The target is a DUF5082 domain-containing protein from Nostoc: MTSIIISRLTNVDNIRNNRLRELEETQVDLDSVRTFLKFKKEFEIDKNEVKWKRYLEARKDYILCKRKLQDASIGSIAERLEKLNGDLESGIANLKKELAKLENTITVLQTIERVIGIVSRIVLLAR

The starting antibody Fv, with VH and VL each numbered sequentially: VH: QITLKESGPTLVKPTQTLTLTCTVSGFSLTSYHVHWIRQPPGKALEWLGVIYDNGSTDYNAAFMSRLTITKDNSKNQVVLTMNNMDPVDTATYYCARSEGIGKGFDYWGQGTLVTVSS VL: DIQMTQSPSSLSASVGDRVTITCKASQDISMFLAWYQQKPGKAPKLLIYDASSRHTGVPDRFSGSGYGTDFTFTISSLQPEDIATYFCQQDLEEYLTFGQGTKLEIK

The predicted pose of the binder on its target:
Amino acid sequence: MTSIIISRLTNVDNIRNNRLRELEETQVDLDSVRTFLKFKKEFEIDKNEVKWKRYLEARKDYILCKRKLQDASIGSIAERLEKLNGDLESGIANLKKELAKLENTITVLQTIERVIGIVSRIVLLAR
Amino acid sequence: QITLKESGPTLVKPTQTLTLTCTVSGFSLTSYHVHWIRQPPGKALEWLGVIYDNGSTDYNAAFMSRLTITKDNSKNQVVLTMNNMDPVDTATYYCARSEGIGKGFDYWGQGTLVTVSS
Amino acid sequence: DIQMTQSPSSLSASVGDRVTITCKASQDISMFLAWYQQKPGKAPKLLIYDASSRHTGVPDRFSGSGYGTDFTFTISSLQPEDIATYFCQQDLEEYLTFGQGTKLEIK
């Protein structure tokens, strides 16, 4: 009885650790000088303050939600993580792809914000 | 190619239980989420609940005491059960597919009008 | 519970006109806003997700913008087949809410 619950929670914690590793790997590119300069240079041309502030907020919120996922007790998030693991894995993979391309800054922002949204729902982080 | 179709009774008496079946084709229920949404005549859409690809469910709090969503992956069927129907529950009922949270509902069934009256 | 308020509730425009519909969320929903078209007797059709991304096969004249609480849906050049009711929908929370709709007519 109890060992089945512990075994399930161990499996879910392995899932969490895999997603955290992917989030950490992706953060390297998200926080890179290359990515920063793409957004900064576009801001210098189009003067789009809303887009620039979204990017700065997204960088901060990505780190915050990743830390909340890392620090949460596995029991408190297990059900939501199981429900949303597929969405999160796909979201991170798409974010990696869009950061590698770095072609459309709105698309990149949307992809970052999707990952933040999924993680925030898993950890019940309010907006 | 991708289709969803609602089936079940179109007339239900007050206090009876409504059972609707959503039959899907062109995709696997193990890869997508299926939602139930209703629309009272001339009114806004109301979200009822979801069954996730893994079989877990979430329900709108307003309906959760009388609402159950189940599925059979091998039969490509999602079933809505709603107890204690009332005339205010008269609406067109839809099932709809979601690829993931925040992606909207990309395919909908045609809908079925359910009338609740004596 | 996140309330979605659309403006206007109805709208009459000519073929070729630019049409704008707005949607306001009662709390910050980031980009998680979808737009749907619904014709009488038919199911809704997804047009826009993530506030500004067009769904596959949706014509270029349909667009969306906004972030946070204030969102805009635009038809750049109205066509006769665009007569419908348009809904916004927040997609941030686990129980979803829809705007009340904007009925669009050709004058």

All structures and binding outcomes here are computed predictions, not measurements.

VL S30, in CDR-L1, only grazes target E113 and R127. With the starting design as the template, what does VL S30R do?

Prediction: The mutant ranks worse and is dropped. The arginine forms a salt bridge with target D61 but lies against the like-charged R127. Elsewhere, VH I101 loses target L84, and VH G102 and VL D50 lose their bonds to target R114. These costs probably outweigh the new bridge.

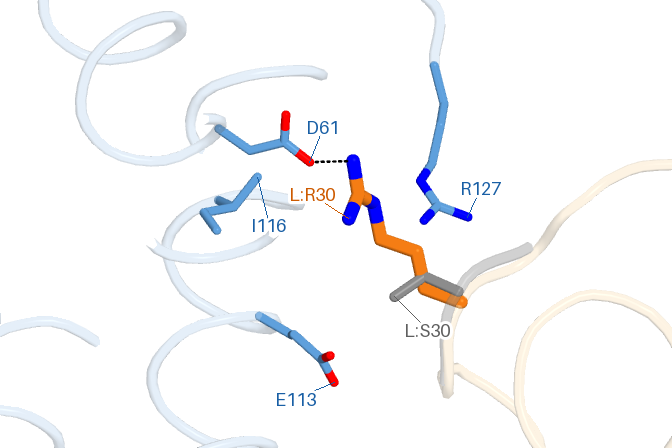
VL S30R near target D61, E113 and R127, with the old side chain gray, the new one orange and target residues blue. Only one of the repeated predictions is pictured each time, with dashes for its possible hydrogen bonds; the text counts only contacts that most of the models share.

VL M31, also in CDR-L1, rests against target Q110, E113 and R114. How does VL M31K fare?

Prediction: Computed binding goes down sharply, and the template stays. No reliable pose emerges, so any explanation is tentative, but a positive charge may be poorly tolerated beside target R114.

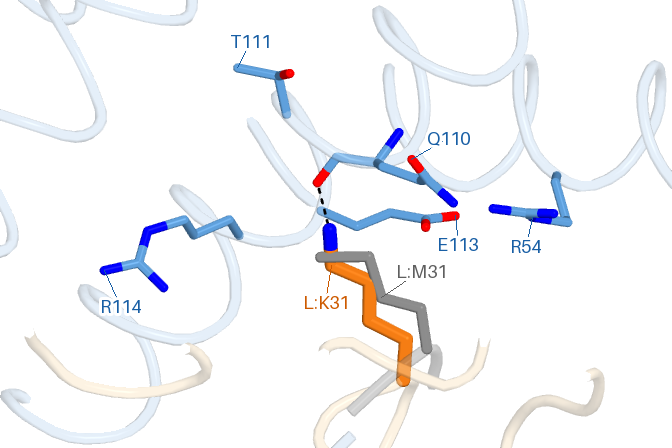
VL M31K with target Q110, E113 and R114.

VL D28, in CDR-L1, forms a salt bridge with target R127. What follows from VL D28Y?

Prediction: The ranking hardly moves, and the aspartate is retained. Tyrosine lies against target R127 and hydrogen-bonds to it, which plausibly makes up for the lost charge pair.

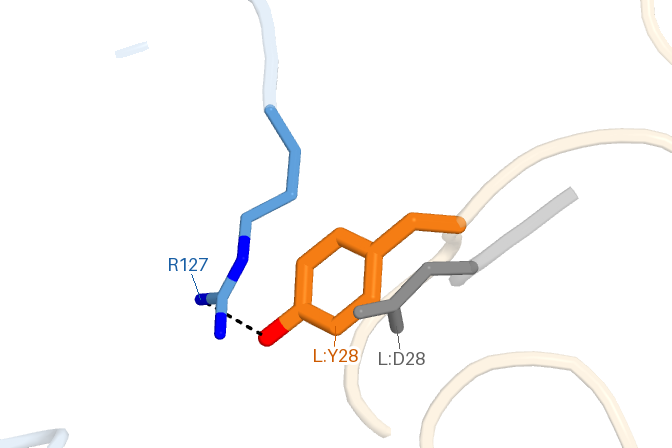
VL D28Y beside target R127.

VH I101, in CDR-H3, contacts target L84, I118 and R121, with backbone hydrogen bonds to D87 and R114. VL D50, in CDR-L2, has a salt bridge to target R114 and a backbone hydrogen bond to Q110. What happens with VH I101Q plus VL D50R?

Prediction: This mutant ranks far worse and is discarded. It cannot be placed on the target with confidence. Glutamine may suit the hydrophobic patch poorly, and arginine may repel target R114, but their effects cannot be separated.

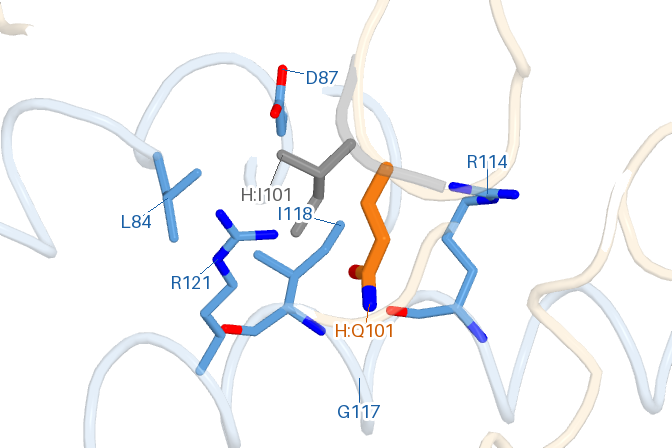
VH I101Q, overlaid on the template's pose, among target L84, I118 and R121.

VH H33, in CDR-H1, just reaches target D87, while VL S30 lightly brushes target E113 and R127. How does VH H33R perform together with VL S30R?

Prediction: The modelled interface improves, and the double mutant becomes the template. VH R33 forms a salt bridge with target D87, and VL R30 again pairs with target D61 while sitting near R127. VH T57 gains a backbone hydrogen bond to target K83 and VL D28 settles against target R127, though hydrogen bonds from VH G102 and VL S53 disappear. Since VL S30R alone ranks worse, the gain likely comes from VH H33R, whose longer, charged side chain complements the target aspartate.

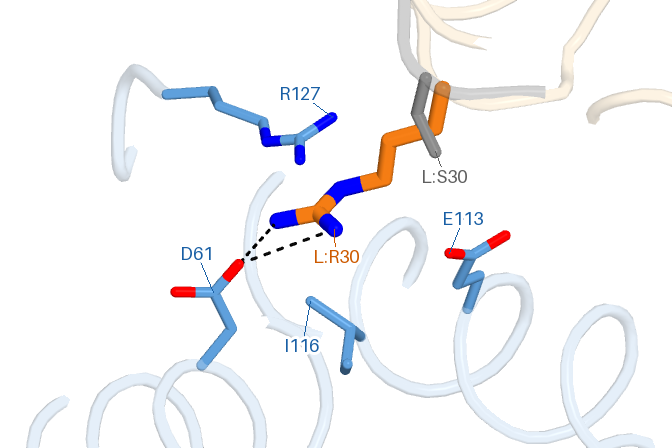
VL S30R with target D61, E113, I116 and R127.

VH K103, in CDR-H3, leans on target R114 despite their like charges, and VL L92, in CDR-L3, skims target R121. What is the effect of VH K103G with VL L92G?

Prediction: Computed binding stays about level, so neither mutation is kept. VH G103 largely withdraws from target R114, while VL G92 and VL D91 gain backbone hydrogen bonds to target R121. Lost packing may cancel the benefit of these bonds and of reduced repulsion.

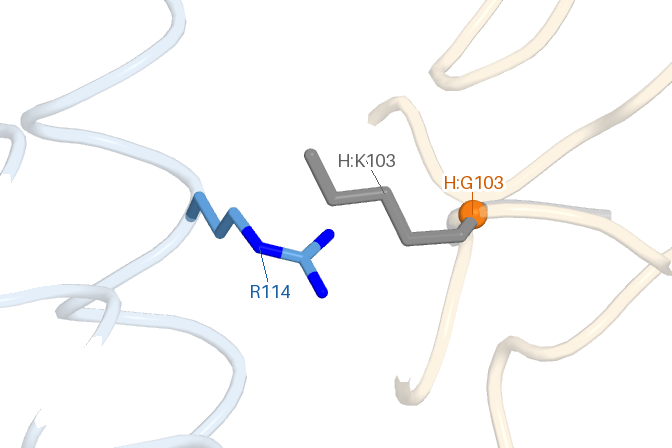
VH K103G next to target R114.

VL E93, in CDR-L3, makes only marginal contact with target R121. Where does VL E93G rank?

Prediction: It ranks better and is carried into the template. The glycine makes a backbone hydrogen bond to target R121. Its flexibility probably lets the main chain approach an arginine that the glutamate, despite its opposite charge, hardly engages.

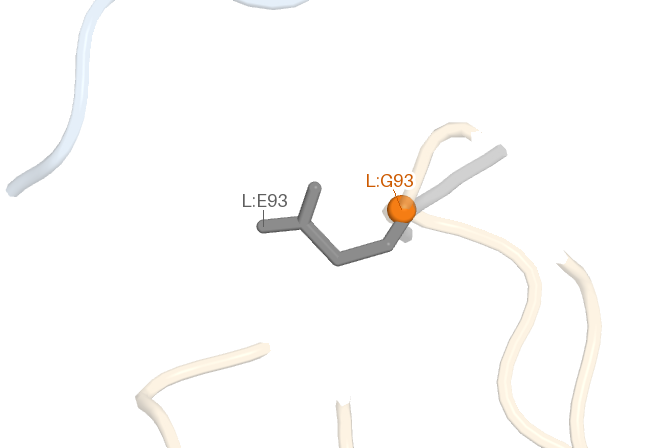
VL E93G, with no target residue near enough to be drawn.

VH N54, in CDR-H2, grazes target E82 and K83, while VL D50 holds its salt bridge to target R114. What do VH N54L and VL D50G do together?

Prediction: The modelled interface is about as good as before, and the template is unchanged. VH L54 scarcely meets target E82, and VL G50 trades the salt bridge for a backbone hydrogen bond to target Q110. That bridge appears dispensable, at least in this pairing.

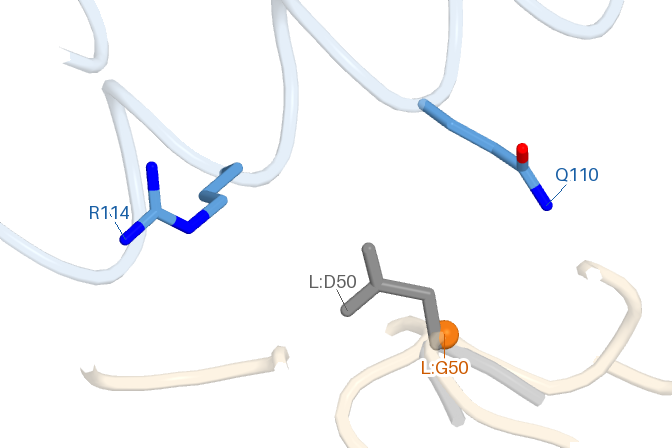
VL D50G with target Q110 and R114.

VH D58, in CDR-H2, forms a salt bridge with target K83. VH I101 now rests on target L84, keeping its backbone bonds to D87 and R114. How does VH D58L plus VH I101L compare?

Prediction: The pair is expected to make little difference and is not adopted. VH L58 only brushes target K83 and R121, while VH L101 keeps the backbone bonds and shifts its packing to target I118 and R121. Both mutations could be neutral, or one could offset the other.

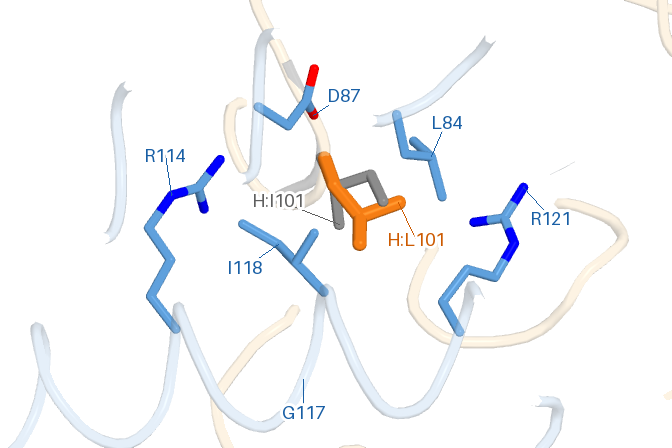
VH I101L among target L84, I118 and R121.

With VH I101 still against target L84 and bonded through its backbone to D87 and R114, what does VH I101F do?

Prediction: Computed binding goes up, making this mutant the template. Phenylalanine preserves both backbone bonds and spreads across target D87, G117, I118 and R121. VL M31 and VL S53 also regain contact with target Q110. The broad ring probably covers this helical surface more fully than isoleucine, helped by the absence of a side chain at target G117.

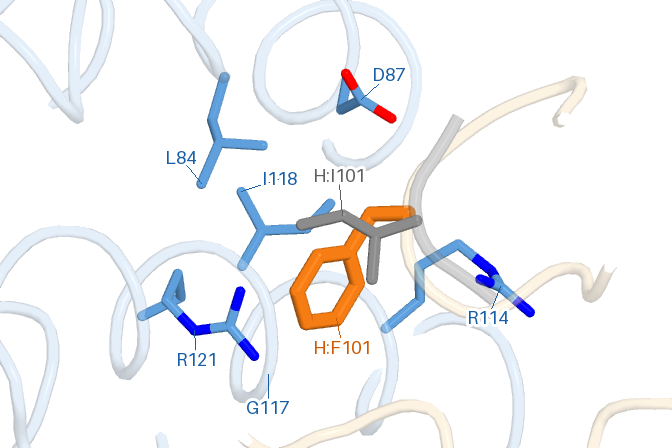
VH I101F among target D87, G117, I118 and R121.

VL M31 lies against target Q110, E113 and R114, and VL S53, in CDR-L2, hydrogen-bonds to target Q110. What comes of VL M31T with VL S53K?

Prediction: The modelled interface deteriorates, and both mutations are dropped. VL T31 retains only a faint contact with target E113, and VL K53 touches target Q110 without the hydrogen bond. The VL D50 salt bridge and the backbone bonds from VL L92 and VL G93 to target R121 vanish, although VH D58 and VL E94 pick up that arginine and VH F101 reaches target L84. Threonine may be too short to replace methionine, but the lysine could share responsibility.

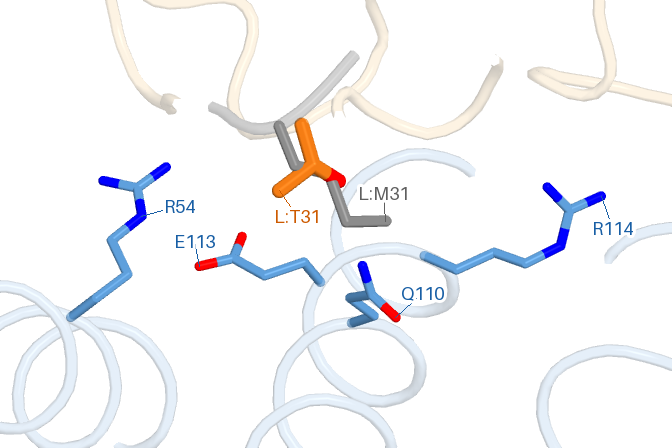
VL M31T with target Q110, E113 and R114.

VH N54 remains at the fringe of target E82 and K83. How does VH N54Y rank?

Prediction: It ranks about even with the template, which stays in place. Tyrosine rests on target K83 and hydrogen-bonds to its backbone, and VH D58 adds packing there too. VL G93 loses its bond to target R121, however, perhaps cancelling these gains.

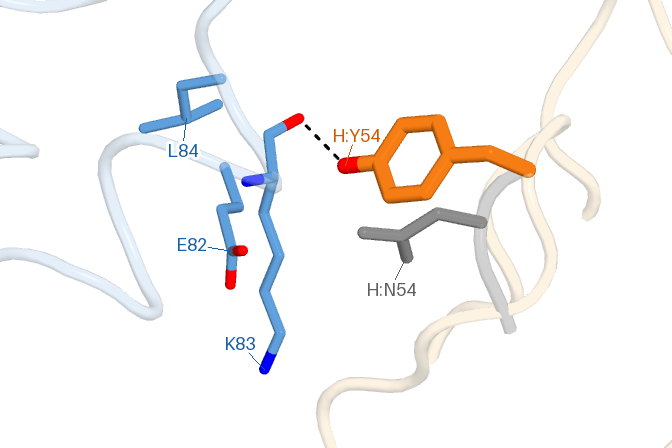
VH N54Y beside target E82, K83 and L84.

VL R30 sits against target D61 in a salt bridge, and VL D50 pairs with target R114. What is expected of VL R30Y combined with VL D50E?

Prediction: The combination is expected to hurt and is set aside. VL Y30 hydrogen-bonds to target D61 and R127 and lies against E113, I116 and R127, while VL E50 keeps the salt bridge. VH D58 and VL L92 gain contacts, whereas VH K103 loses its packing against target R114 and VL S53 its bond to target Q110. These contacts do not clearly explain the decline or single out either mutation.

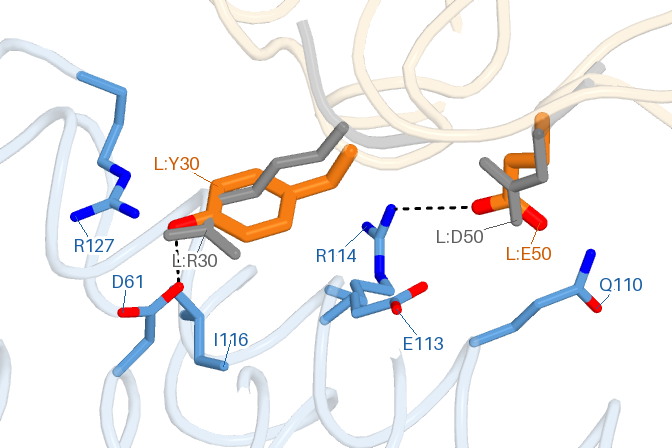
VL R30Y and VL D50E with target D61, E113, R114 and R127.

VH G102, in CDR-H3, has only slight contact with target R114. What does VH G102E do?

Prediction: Computed binding goes down steeply, so the glycine stays. The glutamate forms a salt bridge with target R121, which does not account for the drop. The loop may need glycine's small size or backbone freedom at this position.

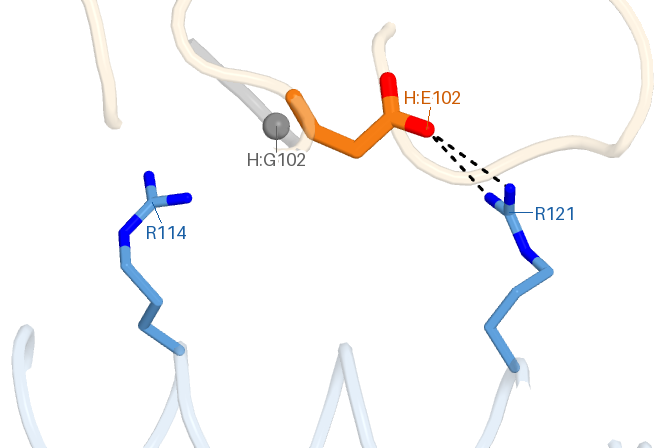
VH G102E with target R114 and R121.

VH G100, in CDR-H3, skims target D87, and VL R30 still pairs with target D61. How do VH G100A and VL R30S fare together?

Prediction: The ranking is essentially unchanged, and the template stands. VH A100 remains marginal to target D87. VL S30 gives up the salt bridge and rests on target R127, while framework residue VL Y67 loses a hydrogen bond to target E113. The arginine seems to contribute little, unless the alanine compensates for its loss.

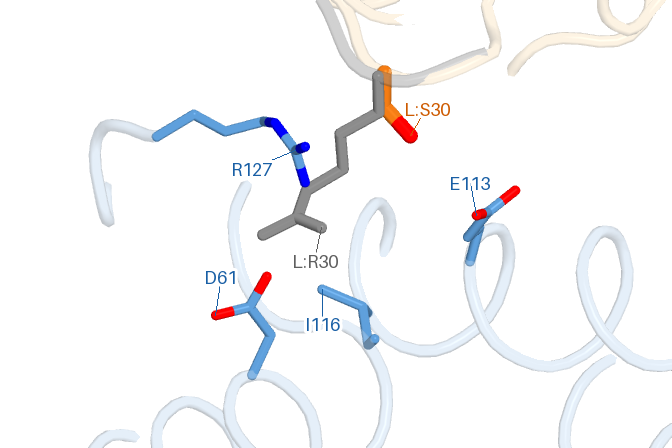
VL R30S with target D61, E113, I116 and R127.

The best design of the series carries VH H33R, VH I101F, VL S30R and VL E93G. It ranks far better than the start, with a confidently predicted interface: VH: QITLKESGPTLVKPTQTLTLTCTVSGFSLTSYRVHWIRQPPGKALEWLGVIYDNGSTDYNAAFMSRLTITKDNSKNQVVLTMNNMDPVDTATYYCARSEGFGKGFDYWGQGTLVTVSS VL: DIQMTQSPSSLSASVGDRVTITCKASQDIRMFLAWYQQKPGKAPKLLIYDASSRHTGVPDRFSGSGYGTDFTFTISSLQPEDIATYFCQQDLGEYLTFGQGTKLEIK

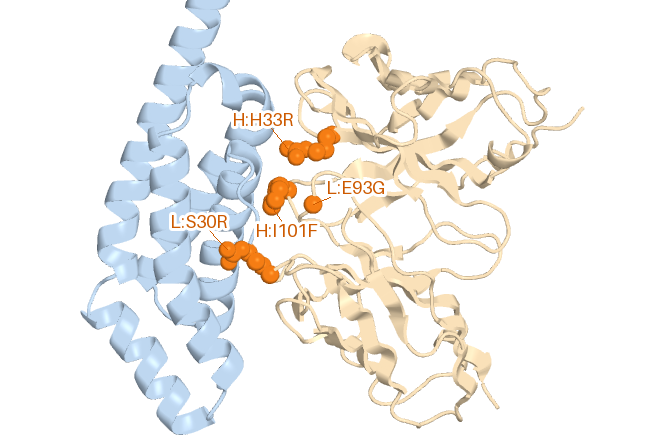
The whole final complex, with the target pale blue, the binder pale orange and side chains that differ from the start as orange spheres.

Against this target, the predictions favor a broad aromatic side chain, phenylalanine, at VH 101 to cover target G117, I118 and R121, and an arginine at VH 33 to pair with target D87. They also favor methionine at VL 31, against target Q110, E113 and R114, and glycine at both VH 102 and VL 93, the latter offering its backbone to target R121. Around these positions, CDR-H2 holds target K83, serines at VL 52 and VL 53 hydrogen-bond to target Q110, and VL F32 and VL Y67 add aromatic packing. VL 28 and VH 54 appear more permissive, and arginine at VL 30 shows no predicted benefit of its own.

The predictions argue most strongly against lysine at VL 31, glutamate at VH 102, and glutamine at VH 101 combined with arginine at VL 50. Although this site is rich in charged residues, an added salt bridge does not reliably raise computed binding, and close packing and backbone fit seem to matter at least as much.